# Fitting a nanobody to the loops of TlpA

A protein surface built mostly from loops poses a mixed chemical problem. Exposed tryptophans and a methionine lie among charged side chains and backbone polar groups, and a binder must cover the nonpolar patches while replacing the hydrogen bonds to water that it breaks. Here the surface belongs to the thiol:disulfide interchange protein TlpA from an unclassified Ferrovum, and the binder is a nanobody. All structures and binding outcomes below come from a model, and none has been measured.

Target sequence: MRNLILILVLYCVITNIYASDEGEKAPTFNAKLFSGQEVDNNTYRNQVLLINFWASWCEPCRNELPAIAEYEKRHFQDGFRVLSISMDDKSDLSKAQNIIKQFGFDNASIHNSDFQSFGRVWRIPLSYLIDRNGMIVKSEWYTNDGFTVNLLEKNVTPLLKR

Starting nanobody: QVQLVETGGGLVQPGGSLKLSCAASGSISSIASMGWYRQAPGKQRELVATMIGKENIYSEDSVKGRFTISRDNAKNTVYLQMNSLKPEDTAVYYCNAAPAGGSDDEYWGQGTQVTVSS

Predicted structure:
Amino acid sequence: MRNLILILVLYCVITNIYASDEGEKAPTFNAKLFSGQEVDNNTYRNQVLLINFWASWCEPCRNELPAIAEYEKRHFQDGFRVLSISMDDKSDLSKAQNIIKQFGFDNASIHNSDFQSFGRVWRIPLSYLIDRNGMIVKSEWYTNDGFTVNLLEKNVTPLLKR
Amino acid sequence: QVQLVETGGGLVQPGGSLKLSCAASGSISSIASMGWYRQAPGKQRELVATMIGKENIYSEDSVKGRFTISRDNAKNTVYLQMNSLKPEDTAVYYCNAAPAGGSDDEYWGQGTQVTVSS
Repeated sequence: MRNLILILVLYCVITNIYASDEGEKAPTFNAKLFSGQEVDNNTYRNQVLLINFWASWCEPCRNELPAIAEYEKRHFQDGFRVLSISMDDKSDLSKAQNIIKQFGFDNASIHNSDFQSFGRVWRIPLSYLIDRNGMIVKSEWYTNDGFTVNLLEKNVTPLLKR
Repeated sequence: QVQLVETGGGLVQPGGSLKLSCAASGSISSIASMGWYRQAPGKQRELVATMIGKENIYSEDSVKGRFTISRDNAKNTVYLQMNSLKPEDTAVYYCNAAPAGGSDDEYWGQGTQVTVSS
């Protein structure tokens, strides 16, 4: 009984050390899309937003884009939006644009964006899922095998029904 | 399956300079970011600087202007140029790499000691 309580306290401390900002209000951000349109938190007000960090040289990033695009197509009218942010060096932006234009997302470069308040992007692919109230539901979100339509239906679609 | 080997540590006087190197080998196509952490005696390991590609750089405020991270992709090597070293910079410096998809795990080197003492 006493040893079980100590183990539970230690687990709480460990999980708090690794706890993300999930359940908190999304930090401010802005981006200038490749189209020239400027977007920020207010642009996506009352929508469910997936912010997706990727790069043209990142094969796992590219491999999940079709599933994200199909999910957005199914649920655009339900209030689901994607903002994709290329982490490519400036010299590779044309390559990044050629890849991403196929998918119909809102698309920008990190070089024309401000995500400083989100902290650093420590790996890619990496995503944030933000609900209609502007609250972070998934922070630093990724999977080993990449996003699939079924995974997005499971994790995102319940938020759209709210 | 990524191995990271740090070199370049040592003993230096305050105000001196060192350049750390970290060579990556193995399944290196799986790496998205490379960088440096440090751990001083009795302290938690802390980020020093990291990068994705060559242009997306993050650095801790205490080292900005003194430390410069860079990489040579042909050699799969990341560098940390450390100038104007202070006794507070004394630590074991660890190379870190994070994946491009697939594995959850970050990769760590064994560390190299930097000691700044008069």

Residues are numbered sequentially along each chain, without an antibody numbering scheme. Each step edits the nanobody and is compared with the parent, the best design up to that point.

## Step 1: A98P

A98P is predicted to weaken binding to the target greatly. Proline rests against the target's Trp122, as alanine does in this CDR3 position, but the rest of the loop suffers. Gly101 loses its backbone hydrogen bond with TlpA's Ile124, while Asp104 and Glu106 leave the target's Tyr142 and Trp122, respectively. Proline's constrained backbone probably reshapes the loop, and the edit is dropped.

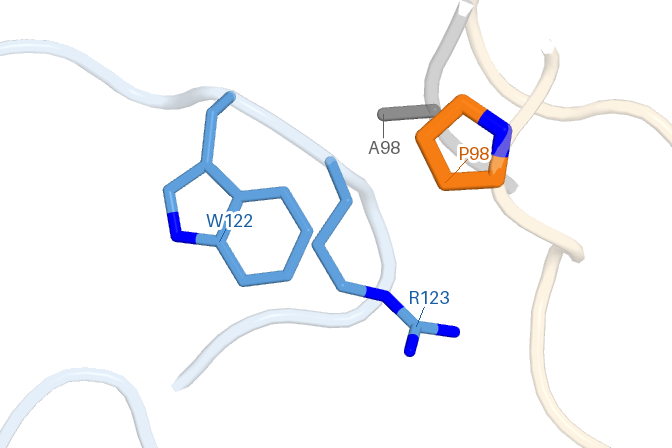
A98P beside the target's Trp122 and Arg123, with the old side chain gray, the new one orange and target residues blue. Throughout, dashed lines are the polar contacts of just the one model drawn; the text goes by what most predictions agree on, which may be fewer bonds.

## Step 2: N56Y and G102A

Under N56Y and G102A, predicted affinity for the target goes up. In CDR2, Asn56 packs only against TlpA's Met87. Tyrosine also reaches Ile110 and Val121 and hydrogen-bonds to the Val121 backbone, its ring and hydroxyl suiting a nonpolar patch with a polar edge. Nearby, the binder's Glu55 and Tyr58 gain contact with the target's Lys90 and Gly119, respectively.

In CDR3, Ala102 only grazes TlpA's Arg123 and Asn144, as glycine does. The contacts point to tyrosine, but the edits are not tested apart. Both enter the parent.

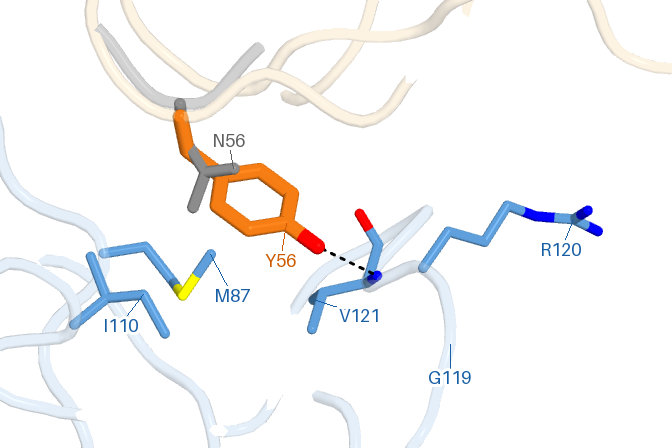
N56Y among the target's Met87, Ile110 and Val121.

## Step 3: Y56Q and G101I

When introduced into this binder, Y56Q and G101I severely impair predicted binding. The model cannot place the variant reliably, so its contacts are unknown. Glutamine removes the ring that covers the target's Met87, Ile110 and Val121. Isoleucine adds branched bulk where the backbone of Gly101 hydrogen-bonds to TlpA's Arg123 and Ile124. Either could be responsible, and neither is kept.

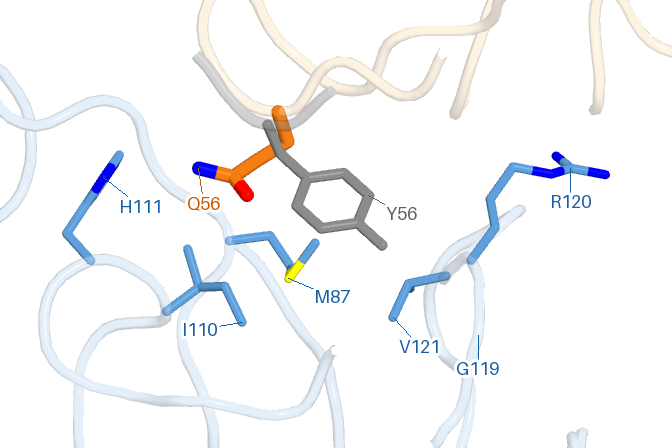
Y56Q with the target's Met87, Ile110 and Val121.

## Step 4: G53P and Y58L

G53P with Y58L: a much worse binder, by prediction. Again no trustworthy complex emerges. In the parent, Gly53 merely brushes the target's Asp89, and Tyr58 lies against its Gly119 and Arg120. Proline may distort CDR2, and leucine lacks the aromatic face that suits an arginine neighbor. The parent stands.

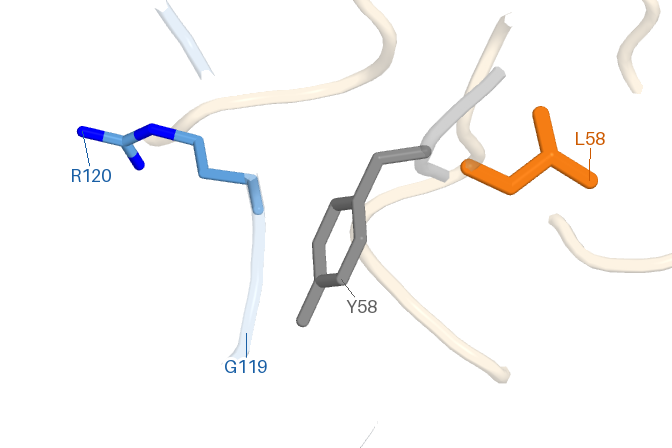
Y58L near the target's Gly119 and Arg120, with the variant laid onto the parent's pose.

## Step 5: I31N and I52F

Modeling suggests that, upon I31N and I52F, the binder loses much of its affinity. In CDR1, Asn31 packs against TlpA's Trp57, which isoleucine scarcely reaches. In CDR2, Phe52 keeps the target's Met87 and Val121 but trades Trp57 for Trp122 and Arg123.

The binder's Ala32 also leaves Trp57, and Ser33 and Gly101 lose hydrogen bonds to the target's Trp122 and Arg123, respectively. The larger ring may crowd its neighbors, though Asn31 could share the blame. Both edits are discarded.

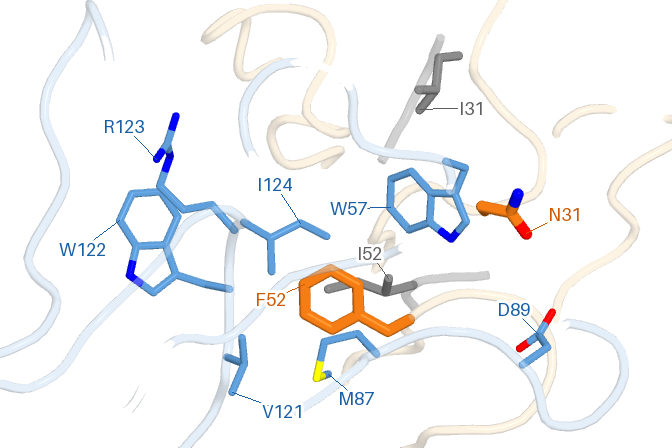
I52F and I31N with the target's Trp57, Met87, Val121, Trp122 and Arg123.

## Step 6: E55Y and A102H

Assuming the binder acquires E55Y and A102H, the complex is expected to be far less stable. Glu55, in CDR2, packs against the target's Asp89 and Lys90. Its backbone hydrogen-bonds to Asp89, and it also bonds to the backbone of Lys90. Tyrosine retains only the packing on Asp89.

His102 reaches TlpA's Pro60, Asn144 and Asp145, yet the added contact does not rescue the pair. The lost hydrogen bonds are a plausible cause, and the parent is retained.

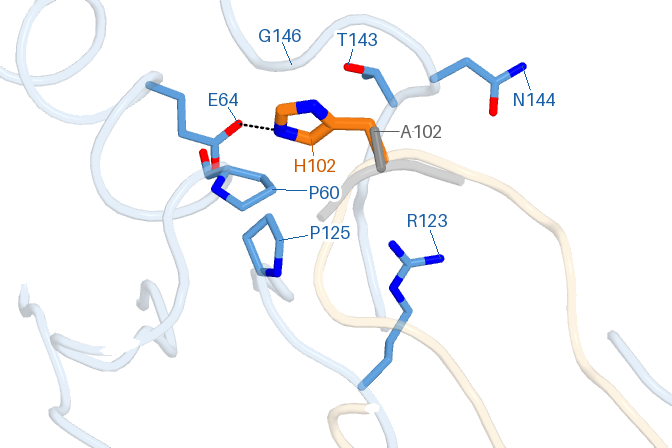
A102H near the target's Pro60, Arg123 and Asn144.

## Step 7: A32I and E55H

A32I and E55H together sharply weaken predicted binding, leaving no dependable pose to inspect. Isoleucine may be too large where Ala32 meets the target's Trp57, and histidine may be unable to reproduce the bonding of Glu55 around the target's Lys90. Neither edit goes forward.

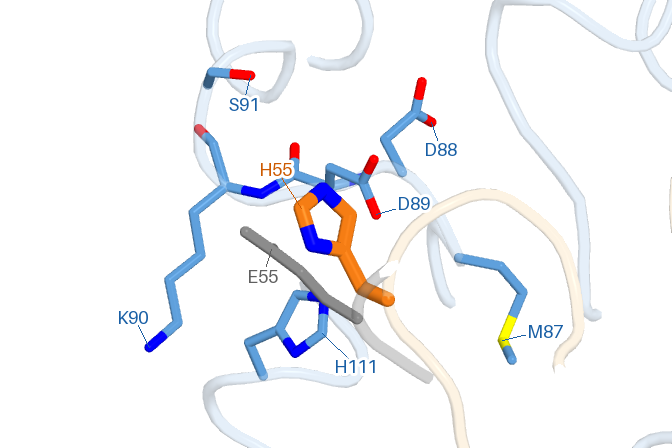
E55H near the target's Asp89, Lys90 and His111, with the variant laid onto the parent's pose.

## Step 8: Y56V and G101L

Under Y56V and G101L, computed affinity goes down steeply, and the binder's placement is uncertain. Valine is nonpolar, but it has neither tyrosine's reach nor its hydroxyl. Leucine adds bulk where CDR3 runs close to the backbone of TlpA's Ile124. The effects cannot be separated, and both edits are set aside.

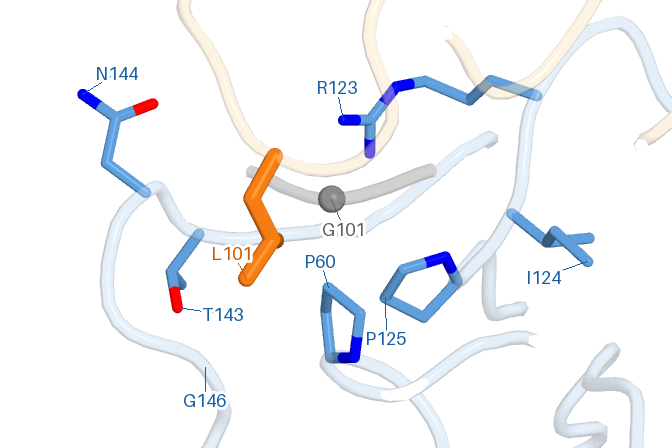
G101L beside the target's Arg123, Ile124 and Pro125.

## Step 9: S30E and Y58L

When introduced together, S30E and Y58L impair predicted binding. Position 30, in CDR1, makes no lasting target contact with either side chain. Leu58 still touches TlpA's Arg120 but loses Gly119. The binder's Thr50 gains packing on Arg120 and Glu106 forms a salt bridge to it, without making up the deficit.

Both variants containing Leu58 fare poorly, which suggests that the flat ring matters, although Y58L is never tested alone. The parent is unchanged.

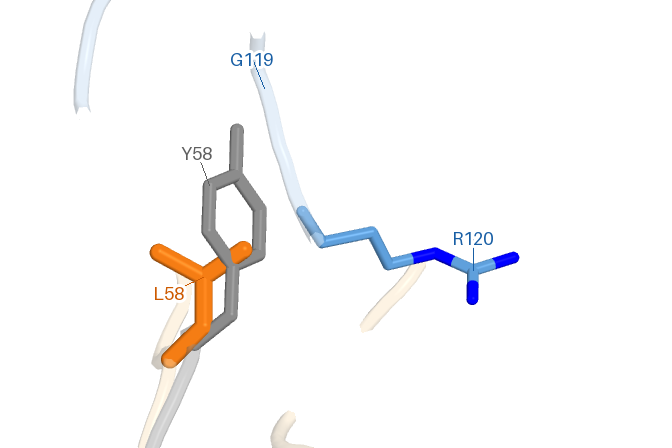
Y58L against the target's Gly119 and Arg120.

## Step 10: A100M

A100M: a better binder, according to the model. Ala100, in CDR3, falls just short of packing on the target's Trp57, Cys58, Pro60 and Ile124. Methionine settles against Trp57, Cys58 and Pro60, its flexible, nonpolar chain apparently filling space that alanine leaves open.

Elsewhere, the binder's Ala32 gives up Trp57 and Thr50 gains TlpA's Arg120. This gain belongs to a single edit, and Met100 joins the parent.

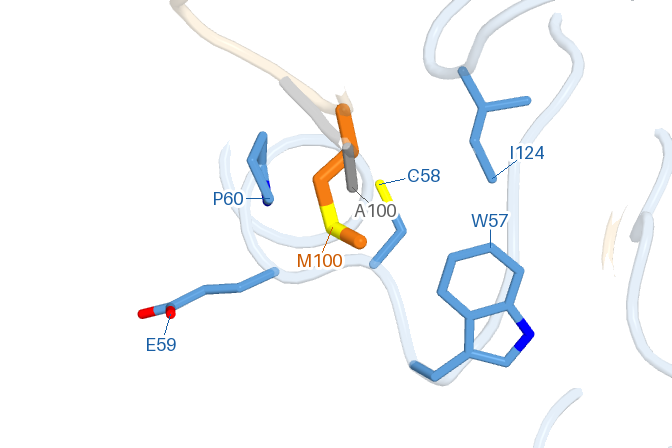
A100M beside the target's Trp57, Cys58 and Pro60.

## Step 11: P99G

Modeling suggests that, upon P99G, the binder roughly retains its affinity. Both residues only skim the target's Arg123 and Ile124. Neighboring Gly101 loses its backbone bond with Ile124, so that bond alone seems not to be decisive. With no clear gain, Pro99 stays.

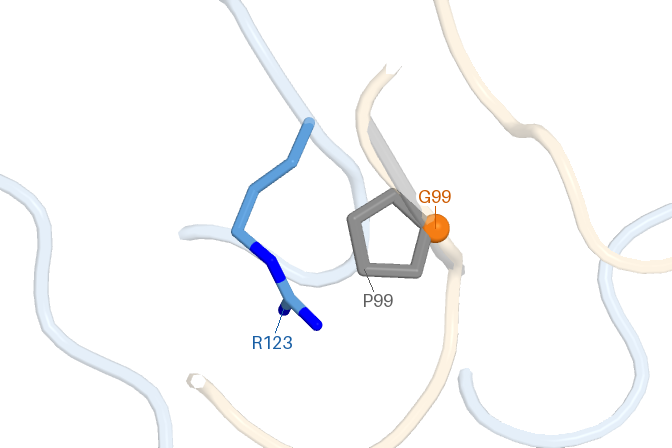
P99G near the target's Arg123.

## Step 12: E55A

Assuming the binder acquires E55A, the modeled complex will be much less stable. Removing a carboxylate close to the target's Asp89 might seem helpful, since like charges repel. Alanine does preserve the backbone hydrogen bond to Asp89, but it forfeits the packing on Asp89 and Lys90 and the bond to the Lys90 backbone. A new contact between the binder's Ile52 and TlpA's Ile124 does not compensate.

Glutamate's contacts evidently outweigh the repulsion, a reading consistent with the tyrosine and histidine variants. Glu55 remains.

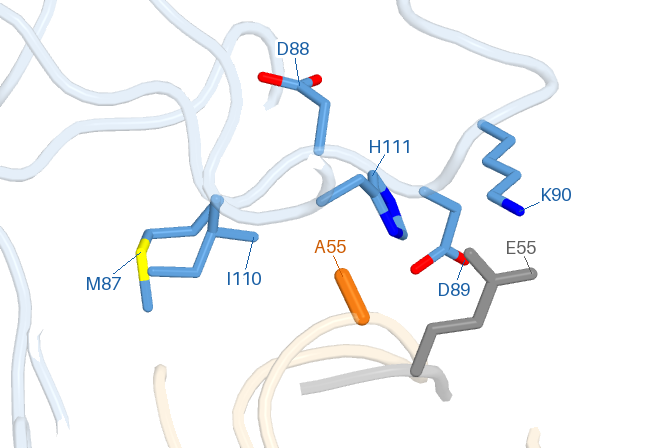
E55A beside the target's Asp89 and Lys90.

## Step 13: A102S

A102S leaves predicted binding essentially unchanged. Serine packs against the target's Asn144, which alanine only approaches, but its hydroxyl gains no hydrogen bond to the target. Either small residue appears acceptable here, and the parent keeps alanine.

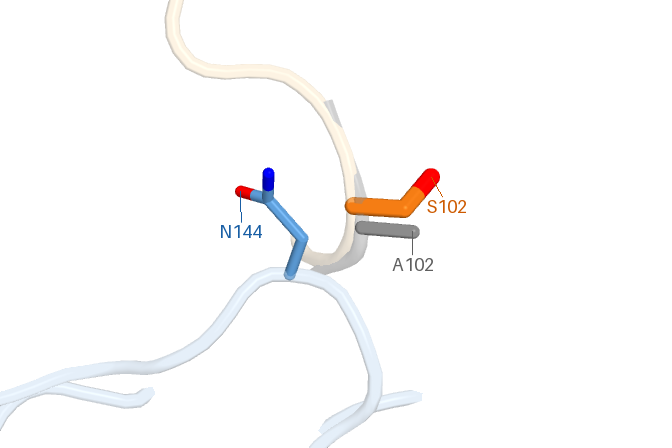
A102S next to the target's Asn144.

## Step 14: Y56N and P99E

Under Y56N and P99E, predicted affinity falls a long way. Asn56 packs on TlpA's Met87 and hydrogen-bonds to its backbone, but tyrosine's hold on Ile110 and Val121 is gone. Glu99 hardly meets the target's Arg123 and forms no salt bridge.

The binder's Glu55 gains packing and a hydrogen bond with the target's His111, while Thr50, Tyr58 and Ala98 lose Arg120, Gly119 and Trp122, respectively. The result supports a role for Tyr56, though Glu99 may also contribute. Both edits are dropped.

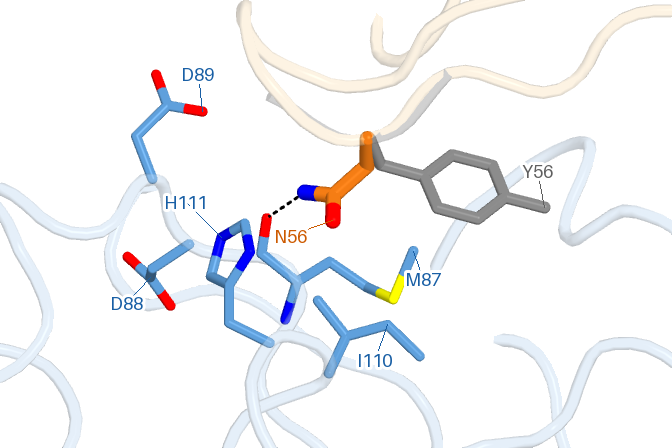
Y56N near the target's Met87, Ile110 and His111, with the parent laid onto the new pose.

## Step 15: A98V and E106K

When introduced into this binder, A98V and E106K improve predicted binding. Both CDR3 positions pack against the target's Trp122 before and after. Valine offers the indole more nonpolar surface without proline's backbone constraint, and lysine offers a long chain and a positive charge, both compatible with an aromatic ring.

The backbones of Ala102 and Ser103 gain hydrogen bonds to TlpA's Arg123 and Tyr142, respectively, and Ala32 returns to the target's Trp57. Meanwhile Ser33 loses its bond to Trp122, and Thr50 leaves Arg120. CDR3 may be seated better, but neither edit can claim the credit alone. Both are carried forward.

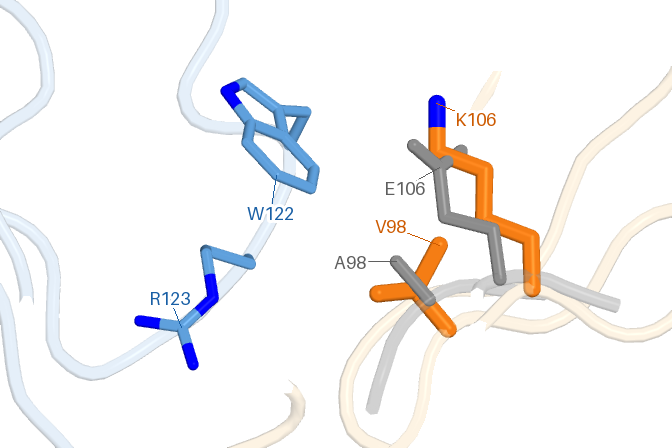
A98V and E106K with the target's Trp122 and Arg123.

## Step 16: Y56L and G101S

Y56L with G101S: a far worse binder in the prediction, with no reliable placement on the target. Leucine cannot supply tyrosine's hydrogen bond to TlpA's Val121, and even serine may disturb a backbone shape that glycine permits. Gly101 is only ever replaced alongside Tyr56, so its own importance remains uncertain. The parent stands.

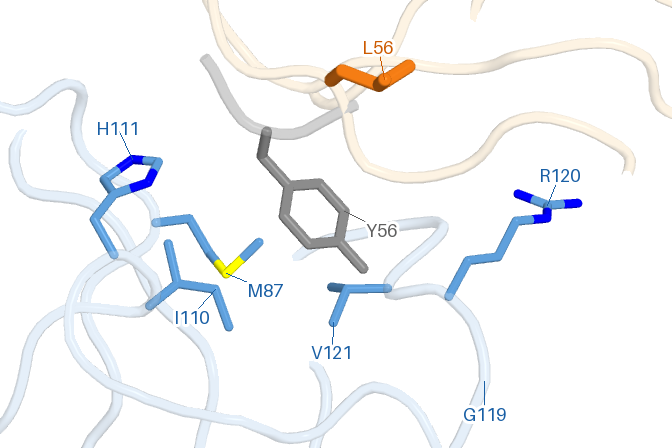
Y56L near the target's Met87, Ile110 and Val121, with the variant laid onto the parent's pose.

## The resulting design

The best design is the one made in step 15, carrying N56Y, A98V, A100M, G102A and E106K. It is predicted to bind far better than the starting nanobody, and its interface is modeled with confidence.

Final nanobody: QVQLVETGGGLVQPGGSLKLSCAASGSISSIASMGWYRQAPGKQRELVATMIGKEYIYSEDSVKGRFTISRDNAKNTVYLQMNSLKPEDTAVYYCNAVPMGASDDKYWGQGTQVTVSS

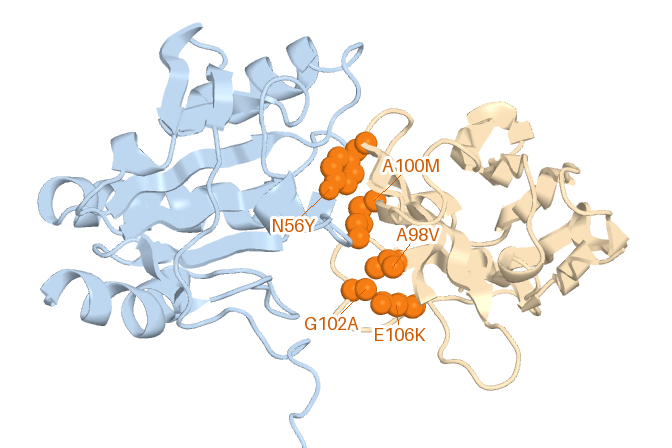
The whole final complex, with the target pale blue, the binder pale orange and side chains that differ from the start shown as orange spheres.

## What TlpA wants from a binder

In CDR2, the predictions favor an aromatic ring with a hydrogen-bonding tip at position 56, where tyrosine spans the target's Met87, Ile110 and Val121. They also favor glutamate at 55 against TlpA's Asp89 and Lys90, despite the like charge of Asp89. Less directly, they support isoleucine at 52 and tyrosine at 58. The latter joins the framework's Tyr37 and Leu47 around the target's Arg120.

In CDR3, they favor a long, flexible, nonpolar side chain at 100 for the target's Trp57, Cys58 and Pro60, and the pairing of Val98 and Lys106 against its Trp122. Glycine at 101 and a small residue at 102 are the safer choices where the loop hydrogen-bonds through its backbone.

The predictions argue most clearly against proline at 98 and against trimming Glu55 to alanine. On the weaker evidence of paired edits, they also discourage replacing Tyr56 or Tyr58, adding bulk at 32, 52, 101 or 102, and placing proline at 53.